User: The target is the phosphohistidine phosphatase SixA from Oceanospirillales: MSTRLLLMRHGEAEAMVGKDEDRALTALGEQQVIASAGVLAAYGVQRILASPYKRAQQTAALVGKTLGTPFTTSELLVPEADPASALQTLPLEDEVLLLVCHMPLVSRMAGWLVEGEGAWGPGFGTADVAVIEAEWVGPGLGVMRAMLGPRGHL

The starting minibinder is: MTEKEMKKKMLKEIADAGVKEFLALEAYANKTGDEELLEKTDDGLDLFMNIMAAAQKEVNKMPDNQ

Computed backbone of the complex, before any changes:
């Protein structure tokens, strides 16, 4: 089984007025996401899963519109989710999958895939994307190929 | 426990503690509507995680029996 995982942090979001899950992307956040989606076009994204939080939903919708790829929602990608549990439970197939979620979860997932149990990955700016390849999904079994962002390769 | 395992555990504990404090500050900035603080807190968390990732990477280069 071989998987290319693209781990994306949502775009810049507004400060909370009510509930955190309802924070929307700023105008700049939308621009960041559209720019990152342009960079993602070369990666052949086949499926998008997003956190139910509004900022992640909006991010996934913009990426999906740009790439012509629909997205679905996963409760396993909420900010407080456990990275190992999420990555072992998600229906990861032999495909190019984009996951849209949050700091710190996105960094923890990258760390778990590349470095193993309890590890952290690098920091993610808003709309940054880590490109990880793994023959098998498991702790320390992945290789980080690139970090992408609104300004291109990082 | 090996030296490598000890250092990995220590760095994980430091990272977990730091992330907890940044998230608390983020929650404060969100609740009070302080957009500048929110932005600085998010930038700070990003920088902190890069520092921790670099430290972890150096430990991971150690032999497993050291």
């Amino acid at each position: 089984m071989s998987t290319r995982l693209l781990l994306m942090r949502h775009g810049e979001a507004e400060a909370m007025v009510g509930k955190d899950e309802d924070r929307a992307l700023t105008a700049l956040g939308e621009q960041q996401v559209i720019a990152s989606a342009g960079v993602l076009a070369a990666y052949g994204v086949q499926r998008i899963l997003a956190s139910p939080y509004k900022r992640a939903q909006q991010t996934a919708a913009l990426v999906g519109k740009t790439l012509g790829t629909p997205f679905t929602t996963s409760e396993l990608l909420v900010p407080e989710a456990d990275p190992a549990s999420a990555l072992q439970t998600l229906p990861l197939e032999d495909e190019v999958l984009l996951l849209v979620c949050h700091m710190p979860l996105v960094s923890r997932m990258a760390g778990w895939l590349v470095e193993g149990e309890g590890a952290w990955g690098p920091g993610f700016g808003t709309a940054d994307v880590a490109v990880i390849e793994a023959e098998w999904v498991g702790p320390g079994l992945g290789v980080m190929r690139a970090m992408l962002g609104p300004r291109g390769h990082l | 426990m090996t030296e490598k395992e000890m250092k990995k555990k220590m760095l994980k504990e430091i990272a977990d503690a730091g992330v907890k404090e940044f998230l608390a500050l983020e929650a404060y900035a969100n609740k009070t509507g302080d957009e500048e603080l929110l932005e600085k807190t998010d930038d700070g968390l990003d920088l902190f995680m890069n520092i921790m990732a670099a430290a972890q990477k150096e430990v991971n280069k150690m032999p497993d029996n050291q």

All structures and binding changes discussed here are computed predictions, not observations.

Binder Met49, in helix 2, rests against target Met103, Trp120 and Gly123. Is M49E an upgrade over the starting parent?

Model: No, it's a predicted downgrade. The variant has no reliable pose, so its contacts are unknown, but burying a charge among nonpolar groups is probably costly.

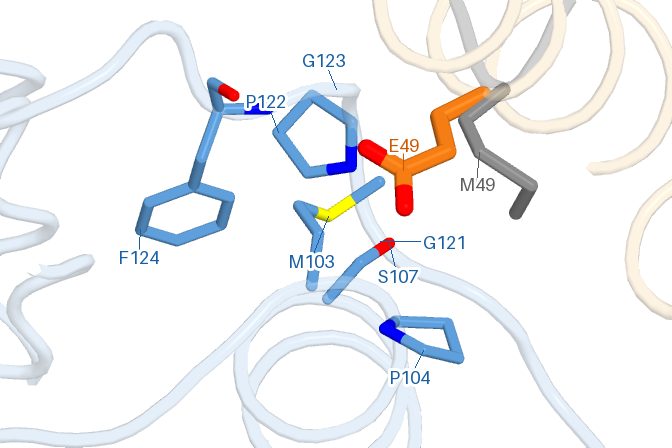
M49E overlaid on the parent's pose near target Met103 and Gly123, with the old side chain gray, the new one orange and target residues blue. These views use one predicted model apiece and draw its polar contacts as dashes; a bond that most other predictions lack is treated as absent in the text.

User: Binder Gln56, in helix 2, touches target Ala119 and hydrogen-bonds to the Trp120 backbone. How does Q56N rank against the parent?

Model: They look equivalent in the predictions. The pose shifts, and Asn56 bonds to the backbone of target Gly118 while touching Trp120, which may compensate for its shorter reach.

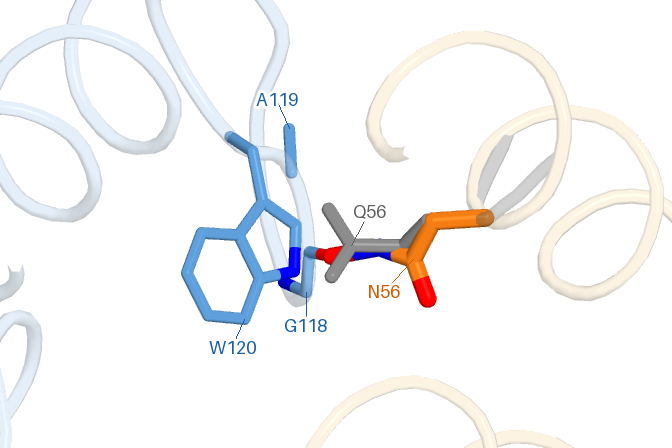
Q56N near target Gly118, Ala119 and Trp120, with the parent overlaid on the new pose.

User: Binder Asn30, in helix 1, hydrogen-bonds to target Arg23 and the Met16 backbone. Would N30E leave binding unaffected?

Model: No, predicted binding drops. No dependable pose emerges, though losing the amide's hydrogen-bond donor is a possible cause.

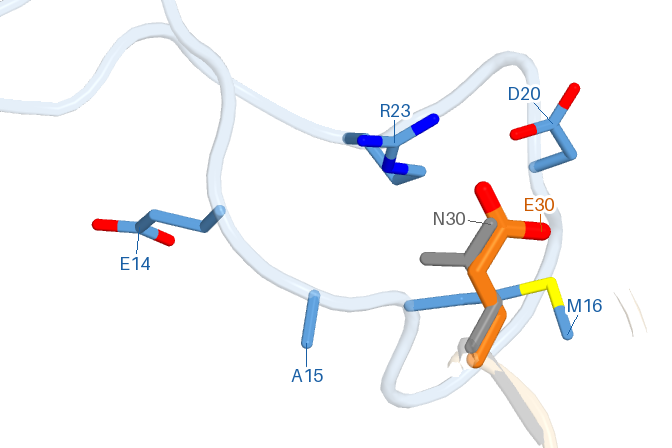
N30E overlaid on the parent's pose near target Met16 and Arg23.

User: Binder Asn60, in helix 2, hydrogen-bonds to target Glu115. Is N60D likely to be harmful?

Model: Yes, it is predicted to be harmful. The variant's placement is uncertain, but aspartate would plausibly turn that hydrogen bond into repulsion between two acids.

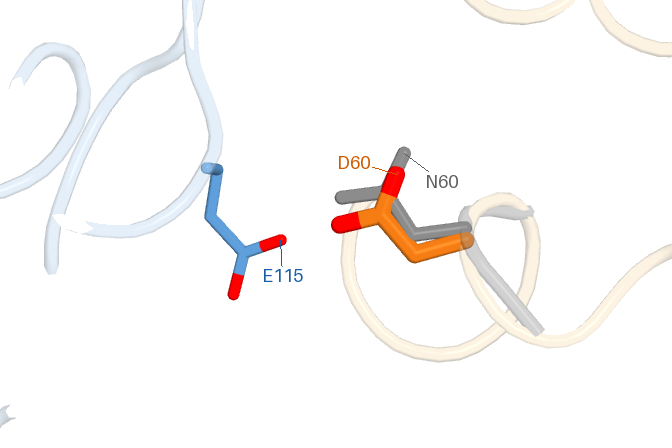
N60D overlaid on the parent's pose near target Glu115.

User: Binder Val19, in helix 1, touches target Pro104 and Trp120. Which way does V19A shift affinity?

Model: Neither way; predicted affinity is about the same. Ala19 still reaches target Trp120, so a small side chain seems sufficient.

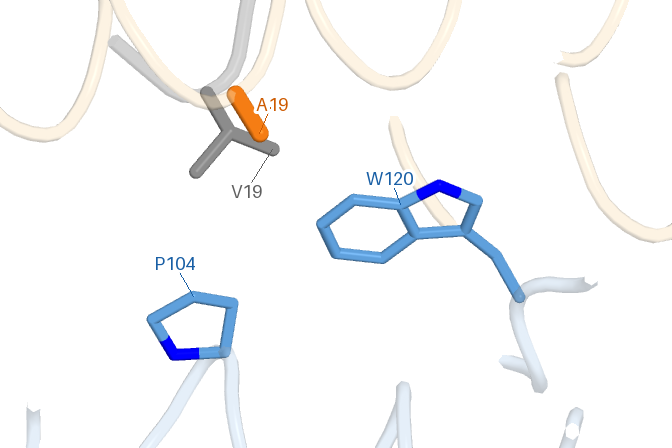
V19A beside target Pro104 and Trp120.

User: Binder Asp16, in helix 1, only grazes target Trp120. Is D16P an upgrade?

Model: No, it's a predicted sideways move. Pro16 makes no lasting contact, while binder Lys12 gains a bond to the backbone of target Glu117. Proline often disrupts helices, but no net cost shows here.

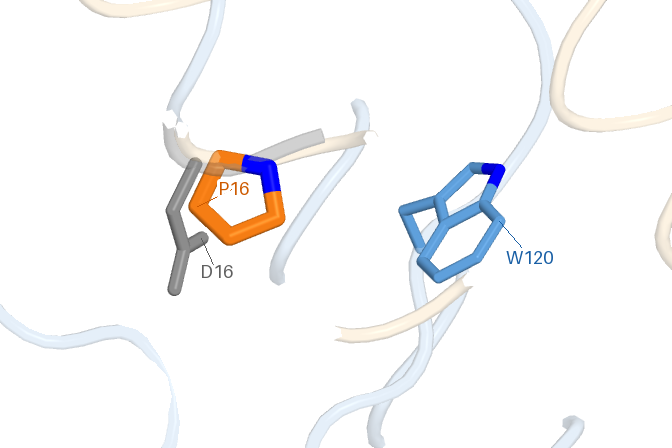
D16P near target Trp120.

User: The parent still has Met49 against target Met103, Trp120 and Gly123. Which binds more strongly, M49L or the parent?

Model: The variant is predicted to be stronger and becomes the parent. Leu49 nestles against target Trp120, Pro122 and Gly123. Its branched, less flexible side chain may fit this loop at a smaller entropic cost.

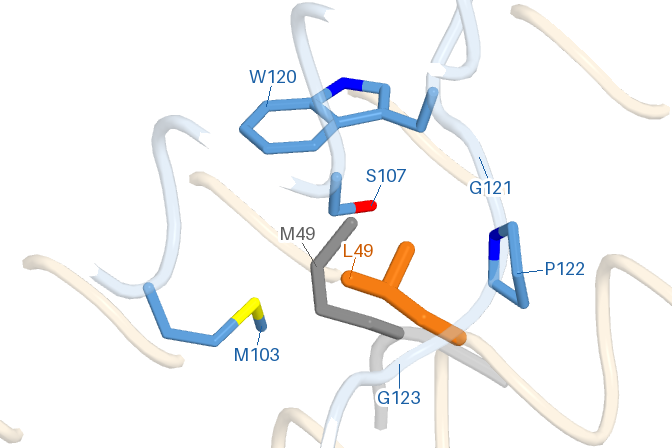
M49L among target Met103, Trp120, Pro122 and Gly123.

User: Binder Asp42, in helix 2, forms a salt bridge with target Arg9. Would D42Y leave binding unaffected?

Model: No, binding is expected to drop. Tyr42 lies against target Gly125 in a shifted pose. Binder Glu26 takes over the pairing with target Arg9, apparently without making up for the original bridge and other lost contacts.

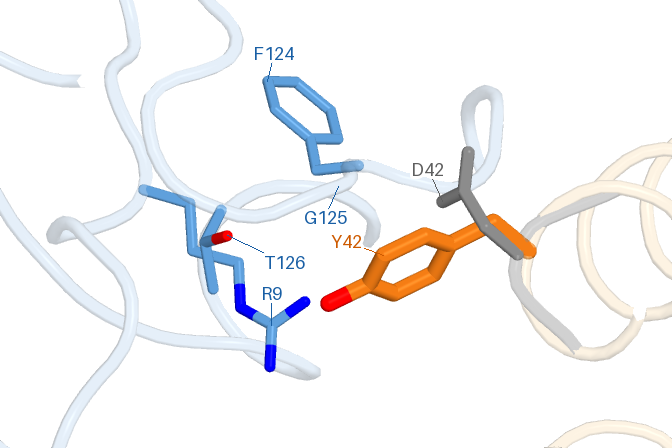
D42Y near target Arg9 and Gly125, with the parent overlaid on the new pose.

User: Binder Ala53, in helix 2, touches target Pro122. Is A53F likely to be harmful?

Model: No, the predicted benefit is large, and A53F joins M49L in the parent. Phe53 covers target Gly121 as well as Pro122, whose exposed backbone and ring plausibly suit a flat aromatic group.

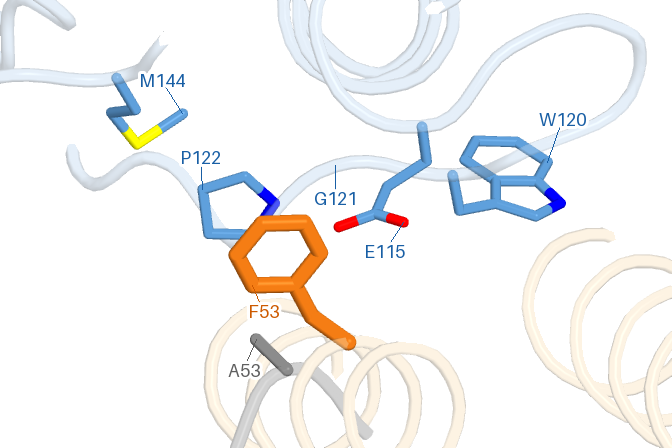
A53F beside target Gly121, Pro122 and Met144.

User: Binder Lys12, in helix 1, leans on target Gly118. Which way does K12A move affinity?

Model: Neither way, as modelled. Ala12 hardly reaches target Gly118, suggesting that this contact contributes little.

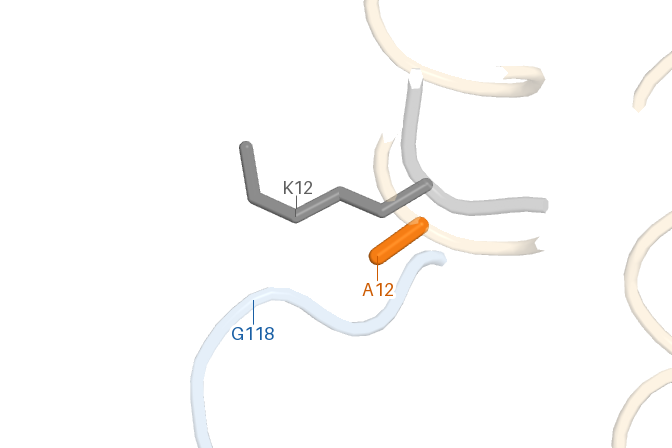
K12A near target Gly118.

User: Binder Asp46, in helix 2, touches target Gly123 and hydrogen-bonds to the Phe124 backbone. Is D46T an upgrade?

Model: Yes, it's a predicted upgrade, and the parent now carries M49L+A53F+D46T. Thr46 keeps the contact with target Gly123 but loses the hydrogen bond. A neutral side chain may be easier to withdraw from water than a carboxylate, outweighing that loss.

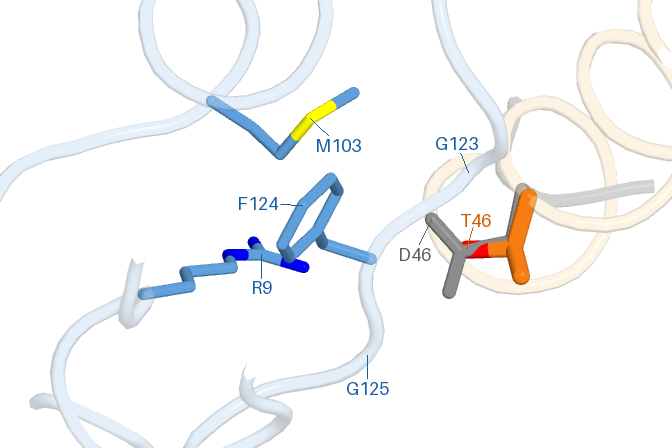
D46T beside target Gly123 and Phe124.

User: In this parent, Leu49 sits against target Trp120 and Gly123. How does L49F rank?

Model: The parent is predicted to bind more strongly. Phe49 reaches target Met103, Pro104, Ser107 and Trp120, but binder Asp16 and Val19 lose their hold on that tryptophan. The bulkier ring probably disturbs the surrounding fit despite touching more residues.

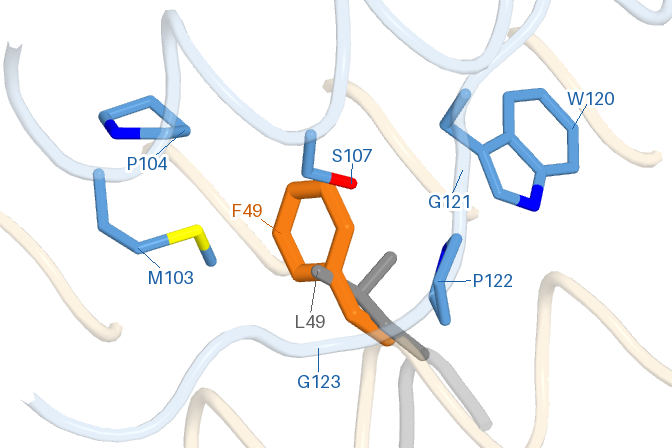
L49F among target Met103, Pro104, Ser107 and Trp120.

User: Would L49E, replacing that same leucine against target Trp120 and Gly123, leave binding unaffected?

Model: No, predicted binding falls sharply. Glu49 touches target Met103 and Gly123, probably burying an unpaired charge. Binder Lys12 also ends up near the like-charged target Arg108.

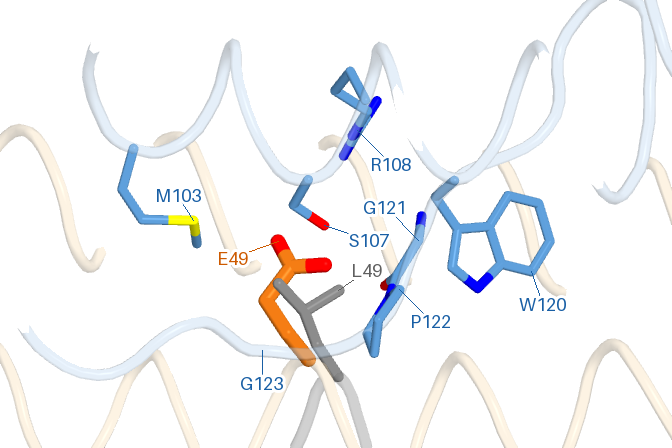
L49E among target Met103, Arg108, Trp120 and Gly123.

User: Is L49P, at the same contact with target Trp120 and Gly123, likely to be harmful?

Model: Yes, the predicted harm is large. Pro49 retains only target Gly123, and binder Leu45 and Thr46 lose their contacts. Proline likely both underfills the site and distorts helix 2.

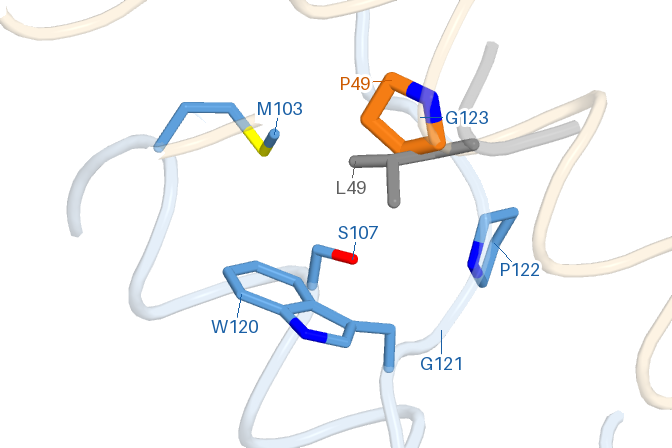
L49P near target Met103, Trp120 and Gly123.

User: Binder Val19 now touches only target Trp120. Which way does V19R shift affinity?

Model: Steeply downward, by prediction. Arg19 contacts target Pro104 and Trp120 but finds no acidic partner. Since alanine is tolerated in the starting design, the trouble is probably bulk and charge in a nonpolar spot.

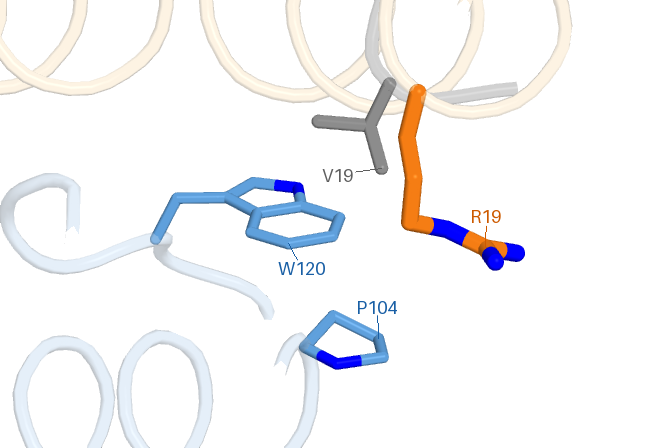
V19R beside target Pro104 and Trp120.

User: Binder Asp42 still pairs with target Arg9. Is D42K an upgrade?

Model: No, it's a computed downgrade. Lys42 makes no stable contact and may be repelled by the arginine. Together with the tyrosine variant, this suggests that the negative charge matters.

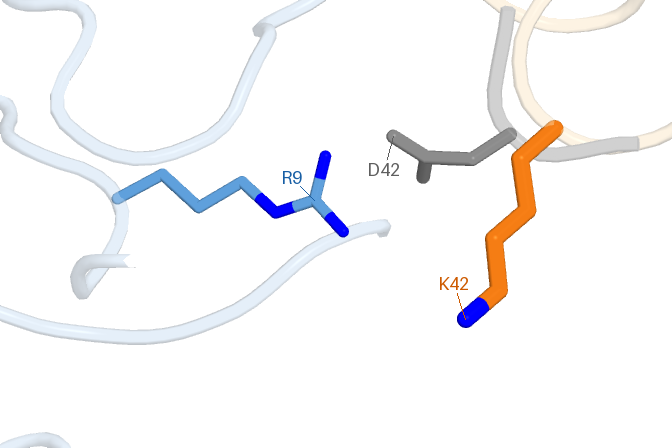
D42K near target Arg9.

User: Binder Phe53 now rests on target Gly121, Pro122 and Met144. How does the reversal F53A rank against the parent?

Model: They are predicted to be about equal, which is surprising after the large gain from A53F. Ala53 just brushes target Pro122, while binder Lys12 picks up target Glu117 and Ala119. That might compensate, and the parent now has Thr46, but the contacts don't settle the discrepancy. Phe53 stays.

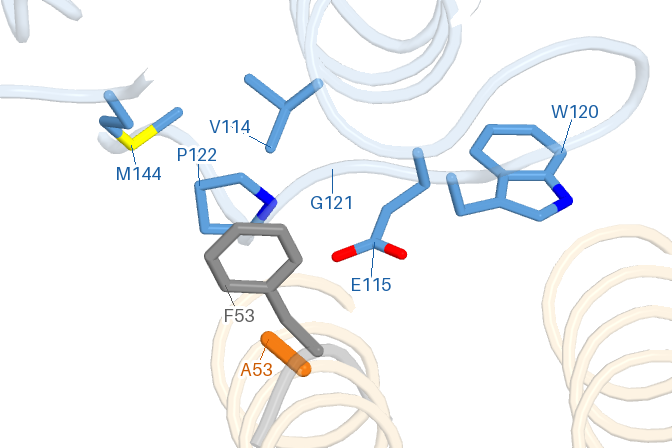
F53A near target Gly121, Pro122 and Met144.

User: Binder Asp16 now forms a salt bridge with target Arg108 and a hydrogen bond with Trp120. Would D16E leave binding unaffected?

Model: Yes, predicted binding is essentially unaffected. Glu16 loses the bridge but keeps the bond to target Trp120 and lies against it. As with proline earlier, the position seems permissive.

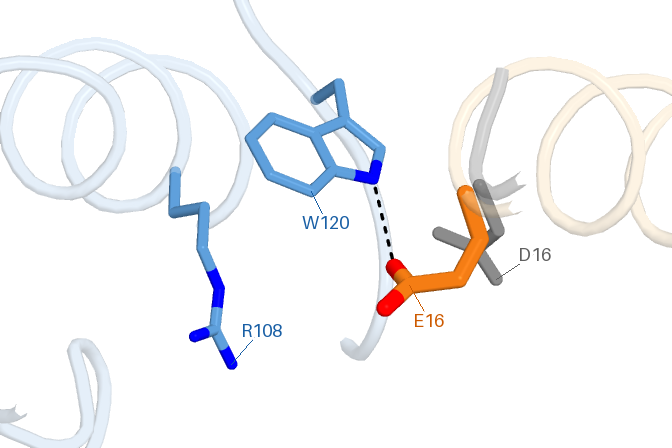
D16E beside target Arg108 and Trp120.

User: Is F53V, replacing the binder's ring on target Gly121, Pro122 and Met144, likely to be harmful?

Model: No, it is predicted to be neutral. Val53 still touches target Gly121 and Pro122, and binder Leu49 also reaches that proline. An aromatic ring appears dispensable in this parent.

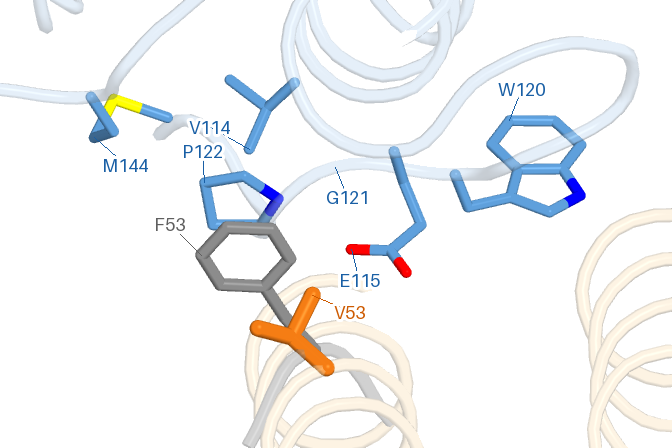
F53V near target Gly121, Pro122 and Met144.

User: Which design comes out best overall?

Model: The one carrying D46T+M49L+A53F, which has a confidently modelled interface and is predicted to bind far better than the start: MTEKEMKKKMLKEIADAGVKEFLALEAYANKTGDEELLEKTDDGLTLFLNIMFAAQKEVNKMPDNQ

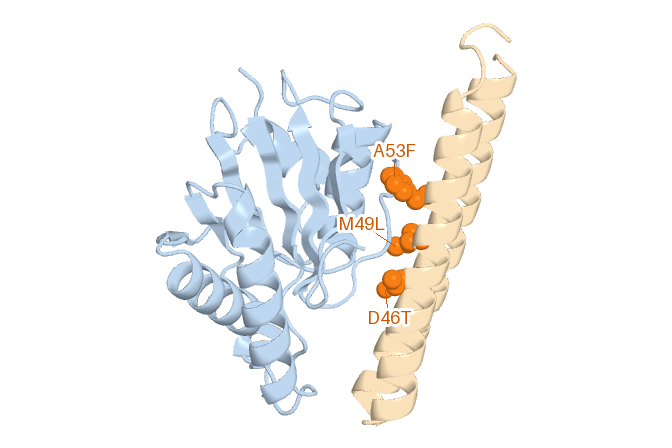
The final complex, with the target pale blue, the binder pale orange and the side chains that differ from the start as orange spheres.

User: What does this target want from a binder?

Model: The predictions favor uncharged, well-fitting side chains on helix 2 against the target loop from Trp120 to Gly123. Binder position 49 is especially selective: leucine does better than methionine, phenylalanine, glutamate or proline. Threonine is preferred to aspartate at 46. Phenylalanine at 53 brings a large predicted gain on arrival, though alanine and valine match it once Thr46 is present.

Around that core, they favor an acid at binder position 42 facing target Arg9, asparagine at 60 facing target Glu115, and a small nonpolar residue at 19 beside target Trp120. Binder positions 12, 16 and 56 tolerate the substitutions tried.

They argue against glutamate, proline or an aromatic ring at binder position 49, arginine at 19, removing the acid at 42, and introducing one at 30 or 60.